How can a small protein grip a surface where oily side chains lie among charges of both signs? Covering the nonpolar groups is generally favorable, but any charge stripped of water along the way needs a new partner. A 93-residue minibinder faces this problem on its target, a DUF309 domain-containing protein from Thalassoglobus.

Target sequence: MSQPSFHLPPYTHIPGKTPHPFSDPQGHSYGQHDQKEIDEKSMFQHALFLFENGYYWEAHEAWEQVWIALKRRGPDADLIKGFIKLAACGVKCLEENRVGAERHLKRAQELLSSEKIDSSKRFASQLPNTQELIEQMRRRTEALSQPK

Starting binder: SEEKKKDLILDLLVKALYSRDYGNIDPDVTEKALKALKKLFEEKIKKKEKIDPEEVMKIIEEIISKDKSKPDAEKLVKHNKKKFEKAIAIANQ

This is the structural model for those sequences.
């Protein structure tokens, strides 16, 4: 079918510590341009693959493309916003920012409730075990040091 | 309809804001900015006034600057200035 499929970049972006993927000449995706149109279901799966491999910044960016393509409105867009917040939690974990990670996780839990998941139809056949992902991120967040 | 035109303009402004160079903007912050802009557009349309690009960019900058986890809001707005101006020119047609 279409290319590329499930490719991992050479690194996941950690703001302040790695080159920005798109705007830094040393970034892993430098020179790549925004797409005019995306396949929302394919991009969802791509973002999920990135997330499950610890590429939280890239997952966040990919789910943002889906959210914008859905025009930020409706139960499908609301669900994507929840995954964006879960990825944002992951980025904060890699930054070792426990307060930021906790804030994003709390918001992700609100947006990924069973009621909200049940309201979304477009991605229903593609959903991961969302509660397990939330729990994994909770454990990673709780393993972070408290701010001094 | 006027409501659908406002939604189209807001969608164009979001695309102008979400370049890959500055992605990862908190969607809650984005939605707050768009809510403020929608109110501004409703007032301008009611008064039959043109929308000022500088006023739009100032609102966006103020709201985004409250997100402490984000890069410099001023740089983000300046980077996308031409895209904002294009979207607002469409809005003023």

All structures and binding effects here are computed, not measured. Each variant is made from the best design so far, the baseline, and compared with it.

What happens when the binder takes Y18L, P27I and I51V together? The result is a predicted gain, and all three mutations carry forward. In the binder's second helix, Ile27 keeps proline's packing against target Trp67, Lys81 and Ile84 and also reaches Lys85. In its first helix, Leu18 retains tyrosine's contacts with target Trp67 and Ile68 but here loses Glu64. Binder loop position 51 makes no lasting contact either way. Fuller nonpolar packing at 27 may help, though no single mutation can be credited.

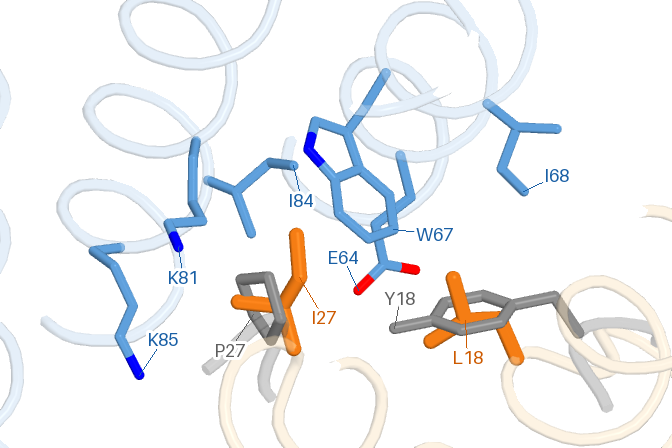
P27I and Y18L, with old side chains in gray, new ones in orange, and target residues including Trp67, Ile68 and Lys85 in blue. Throughout, dashed lines are the polar contacts of just the one model drawn; the text goes by what most predictions agree on, which may be fewer bonds.

How do D21E, I25V and I64V fare? They are predicted to be advantageous and join the baseline. Binder loop residue Asp21 only grazes target His20, Phe22 and Ser23, whereas the longer Glu21 rests against Phe22. Binder positions 25, in the loop, and 64, in the third helix, have no consistent partner before or after. Glutamate's extra reach is a plausible cause, but it is not tested alone.

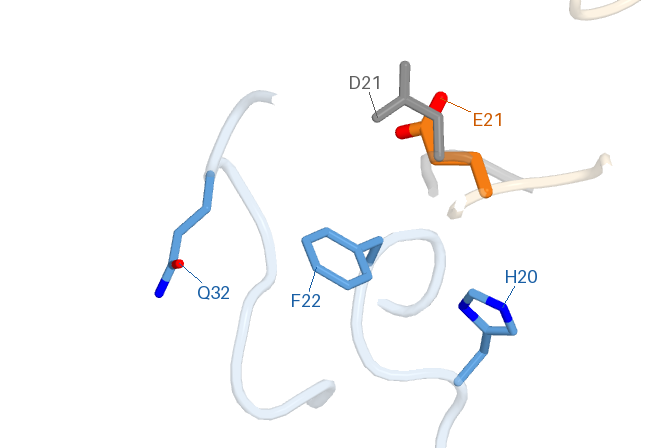
D21E beside target His20, Phe22 and Gln32.

What does L10V do? It brings a predicted loss, so Leu10 stays. At this position in the binder's first helix, leucine and the shorter valine both merely brush target Arg72, and the contacts do not explain the result. Valine's lower preference for helices is one possibility.

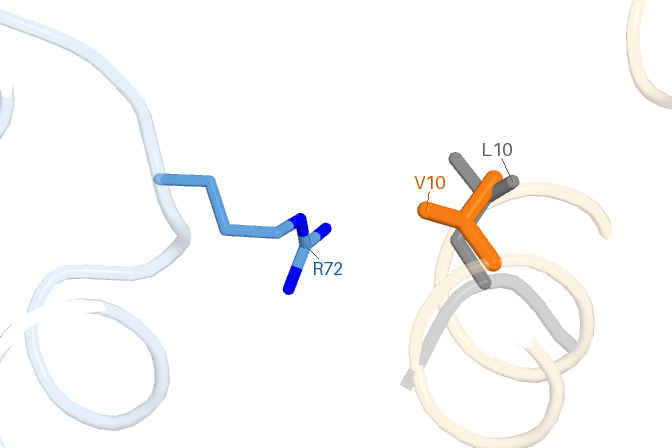
L10V beside target Arg72.

What follows from combining L10Y, I27E and D28Q? The set is predicted to be severely damaging and is dropped. In the baseline, binder Leu10 skims target Arg72, Ile27 covers the patch around target Trp67, and Asp28 forms salt bridges with target Lys85 and Arg107. The variant cannot be placed reliably, so its contacts are unknown. Putting a charge on a nonpolar patch and removing one from a salt bridge could both be costly.

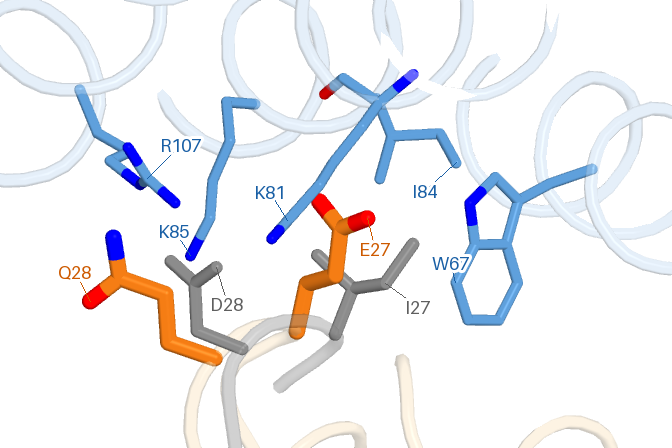
I27E and D28Q overlaid on the baseline pose, with target Trp67, Lys81, Ile84, Lys85 and Arg107.

How does the design respond to R20L? This mutation is predicted to be damaging and is not kept. From the binder's loop, Arg20 lies against target Phe22, Asp34 and Glu61, with a salt bridge to Asp34 and a backbone hydrogen bond to His20. Leucine holds none of these, and binder Tyr22 and Asn24 lose their packing too. Arginine's length and charge probably help anchor the loop at this acidic spot.

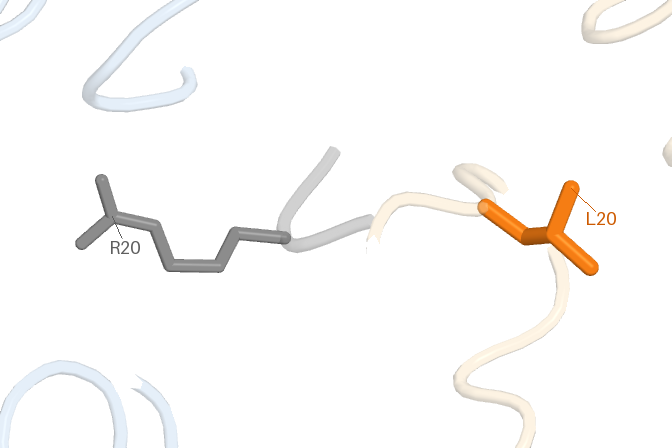
R20L, with the baseline binder superimposed on the variant's pose.

What is the effect of K68Y? It is predicted to be tolerated, with essentially no change, and the baseline stands. Binder loop residue Lys68 leans on target Arg103, while tyrosine finds no regular partner. That contact appears to contribute little.

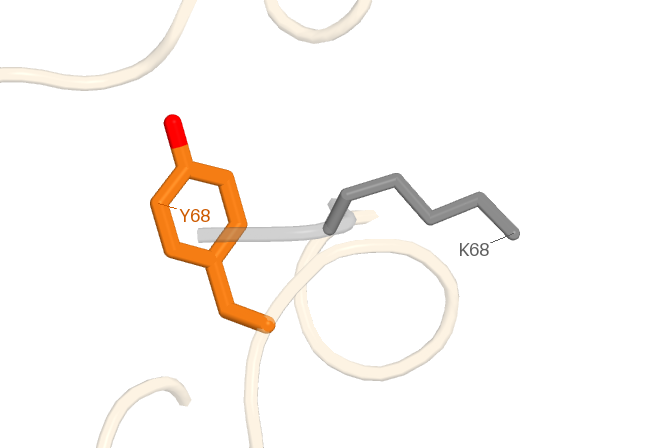
K68Y, with the baseline binder superimposed on the variant's pose.

Where do V14S, D26N and L34I take the design? They give a large predicted loss and are discarded. In the binder's first helix, Val14 touches target Ile68 and Arg72; serine keeps Arg72 and hydrogen-bonds to it but gives up Ile68. In the binder's loop, neutral Asn26 loses aspartate's salt bridge to target Lys85. Ile34, in the second helix, meets target Arg72 more fully than leucine does. The new contacts seem unable to repay the lost nonpolar packing and charge pairing.

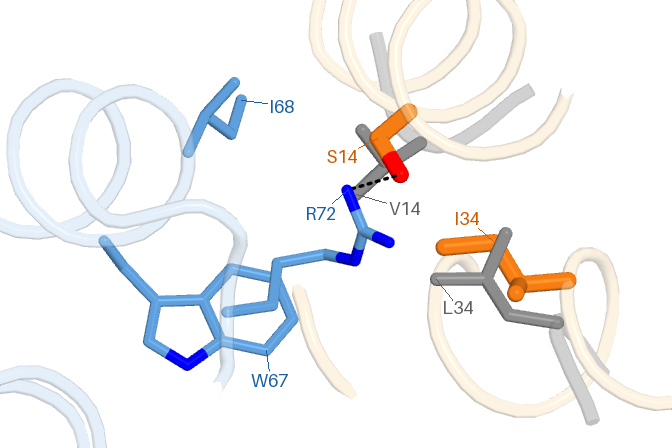
V14S and L34I near target Trp67, Ile68 and Arg72.

How does I27L compare with the baseline? The swap is a predicted loss, and isoleucine remains. Binder Leu27 still meets target Trp67, Lys81 and Ile84 but no longer Lys85. The two side chains are isomers, so shape is the likely issue: branching affects how well each fits against neighbors, including a lysine's hydrocarbon stem.

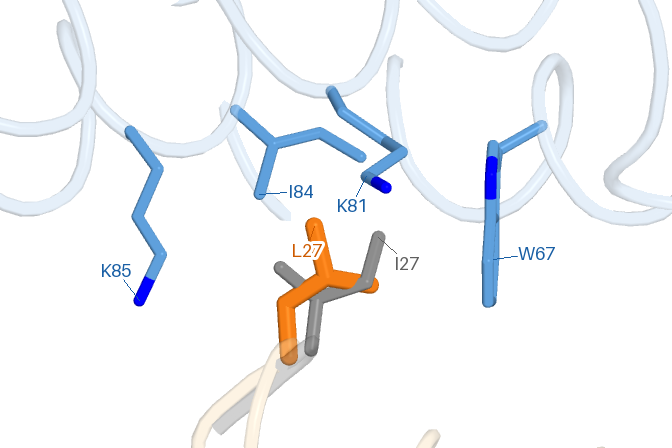
I27L with target Trp67, Lys81, Ile84 and Lys85.

What if D7T and L10K accompany I27L? The predicted loss is large, and none is retained. In the baseline's first helix, Asp7 and Leu10 only graze target Arg73 and Arg72, respectively. No dependable bound arrangement emerges for the variant. Because I27L alone costs less, the other mutations probably add harm, perhaps by making the helix more positive near those arginines.

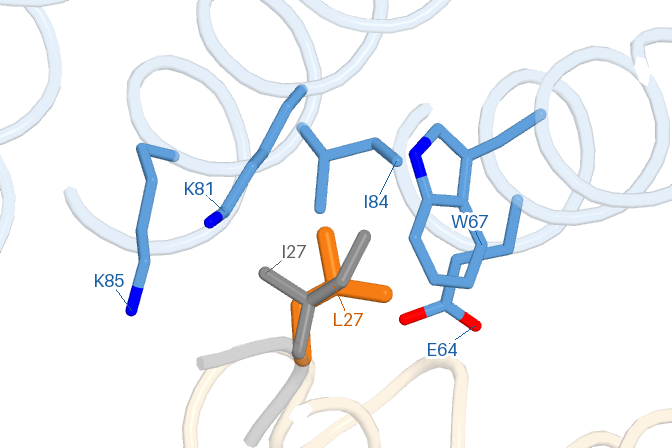
I27L overlaid on the baseline pose, with target Glu64, Trp67, Lys81, Ile84 and Lys85.

What comes of L18V, I27R and E31L? Together they are predicted to be strongly damaging, leaving the baseline unchanged. Binder Leu18, Ile27 and Glu31 all press on target Trp67, and Glu31, in the second helix, also pairs with target Lys81. The variant sits differently: Val18 hardly reaches target Phe22, Arg27 forms a salt bridge with target Asp34, and Leu31 meets target Ser23. Changing three partners of the tryptophan at once may undo the original fit.

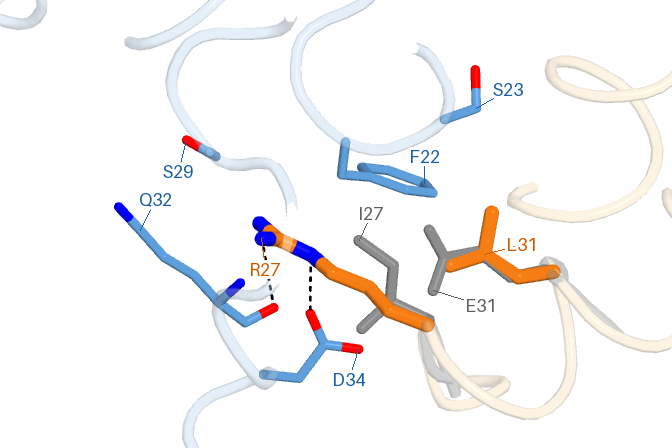
I27R and E31L near target Phe22, Ser23, Gln32 and Asp34, with the baseline binder overlaid on the variant's pose.

How does a variant with N24H, L34S and K68R perform? It shows a large predicted loss and is set aside. In the binder's loop, His24 keeps asparagine's contact with target Trp57, adds His60 and Glu64, and hydrogen-bonds to the latter. Binder Ser34, like leucine, scarcely meets target Arg72, while Arg68 loses lysine's contact with target Arg103. Binder Val14 also slips off target Ile68. The cause is unclear, but extra contacts at one position evidently do not guarantee a better design.

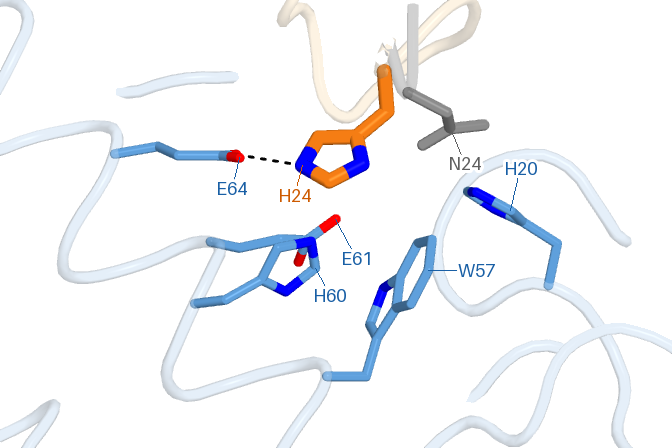
N24H among target His20, Trp57, His60, Glu61 and Glu64.

What does R20Y bring? It is predicted to be severely damaging, so arginine stays. Binder Tyr20 preserves the backbone hydrogen bond to target His20 and the packing on Phe22 but loses Asp34 and Glu61. As with leucine, this suggests that the acidic patch favors a positive partner. The contacts do not explain why tyrosine fares worse than leucine.

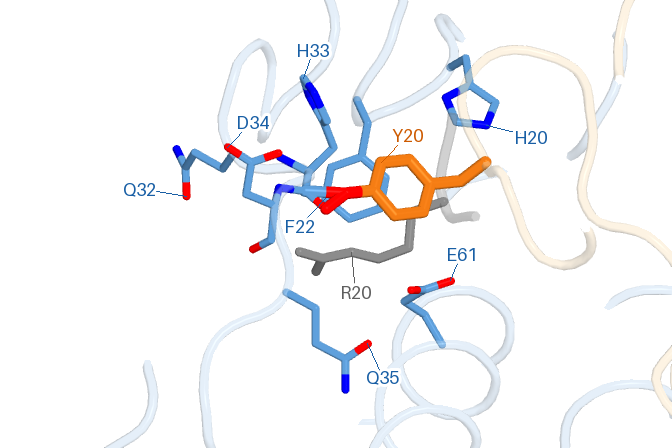
R20Y with target residues including His20, Phe22, Asp34 and Glu61.

What is the result of V14I, Y22I and D26T? The trio is rejected with a large predicted loss. In the baseline, Val14 sits against target Ile68 and Arg72, loop residue Tyr22 against target Ser23, and Asp26 pairs with target Lys85. The variant's placement is too uncertain to interpret. Crowding at 14, a missing ring at 22 and a missing charge at 26 are all candidates.

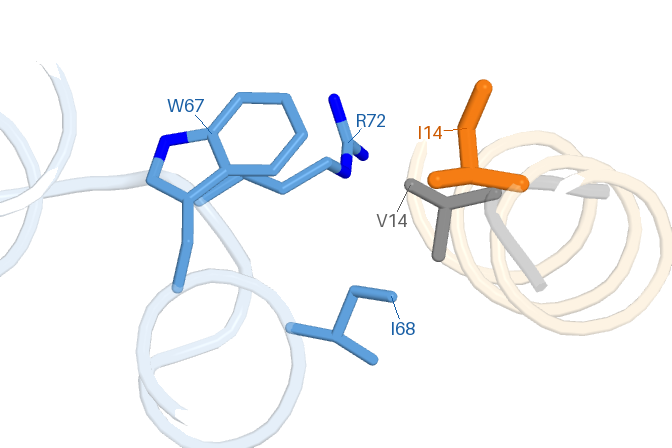
V14I near target Trp67, Ile68 and Arg72.

How do R20F, D28E and E31Q affect the binder? They are predicted to be highly damaging and are not adopted. No trustworthy complex is obtained, but the mutations remove the charges that binder Arg20 and Glu31 offer to target Asp34 and Lys81, and lengthen the acid facing target Lys85 and Arg107. The outcome fits the other replacements of Arg20, although the blame cannot be apportioned.

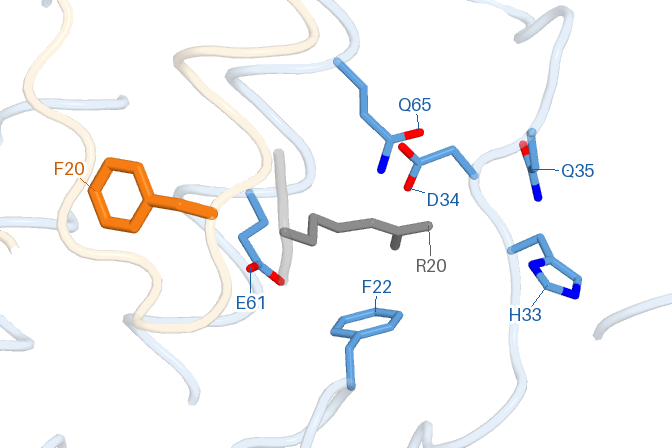
R20F overlaid on the baseline pose, with target residues including Phe22, Asp34 and Glu61.

What happens with I27F? It is predicted to be advantageous and becomes the baseline. Binder Phe27 keeps target Trp67, Ile84 and Lys85 and trades Lys81 for Glu64. The binder shifts, and its Asp7 and Asp11 gain salt bridges to target Arg73. In exchange, its Asp11 and Arg20 lose bridges to target Lys71 and Asp34, respectively, and its Leu18 leaves target Trp67. The broad ring may suit this patch better, though the repositioning could supply part of the benefit.

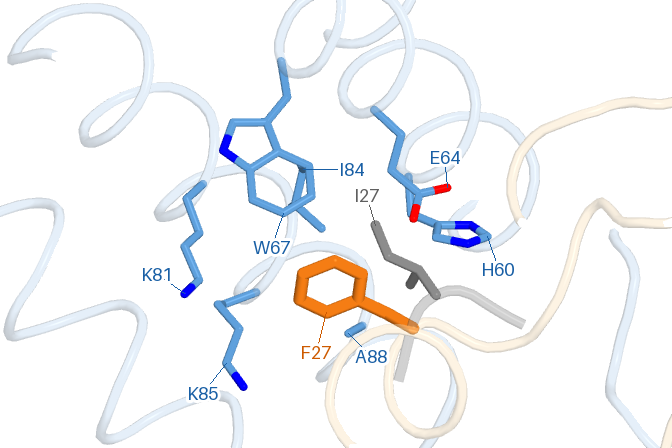
I27F near target Glu64, Trp67, Ile84 and Lys85, with the earlier binder overlaid on the variant's pose.

This last variant is the best overall. It carries Y18L, D21E, I25V, P27F, I51V and I64V, for a large predicted gain over the start.

Final binder: SEEKKKDLILDLLVKALLSREYGNVDFDVTEKALKALKKLFEEKIKKKEKVDPEEVMKIIEEIVSKDKSKPDAEKLVKHNKKKFEKAIAIANQ

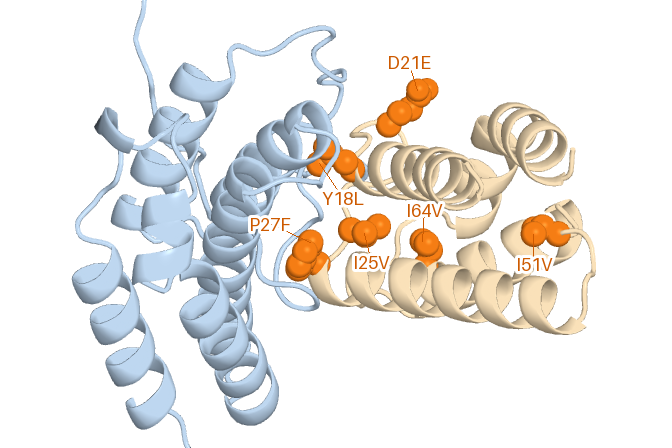
The final complex, with the target in pale blue, the binder in pale orange, and side chains that differ from the start as orange spheres.

What, then, does this target want from a binder? The predictions favor a nonpolar side chain at binder position 27 that spans target Trp67, Ile84 and Lys85, with phenylalanine ahead of isoleucine and isoleucine ahead of leucine. They also favor arginine at binder position 20, which in the final complex lies against target Phe22, His33 and Asp34 and pairs with Glu61, and they prefer leucine to valine at position 10.

With less direct support, they favor nonpolar binder residues Val14 and Leu18 along the target helix running from Glu61 to Ile68, and a polar Asn24 that hydrogen-bonds to target His20 and Trp57. Binder acids complete the modelled interface: Asp7 and Asp11 by target Arg72 and Arg73, Asp26 and Asp28 by target Lys92, and Glu31 by target Lys85. The changes to avoid are uncharged replacements at binder position 20 and, judging only from combined mutations, a charge at 27 or the removal of those acids.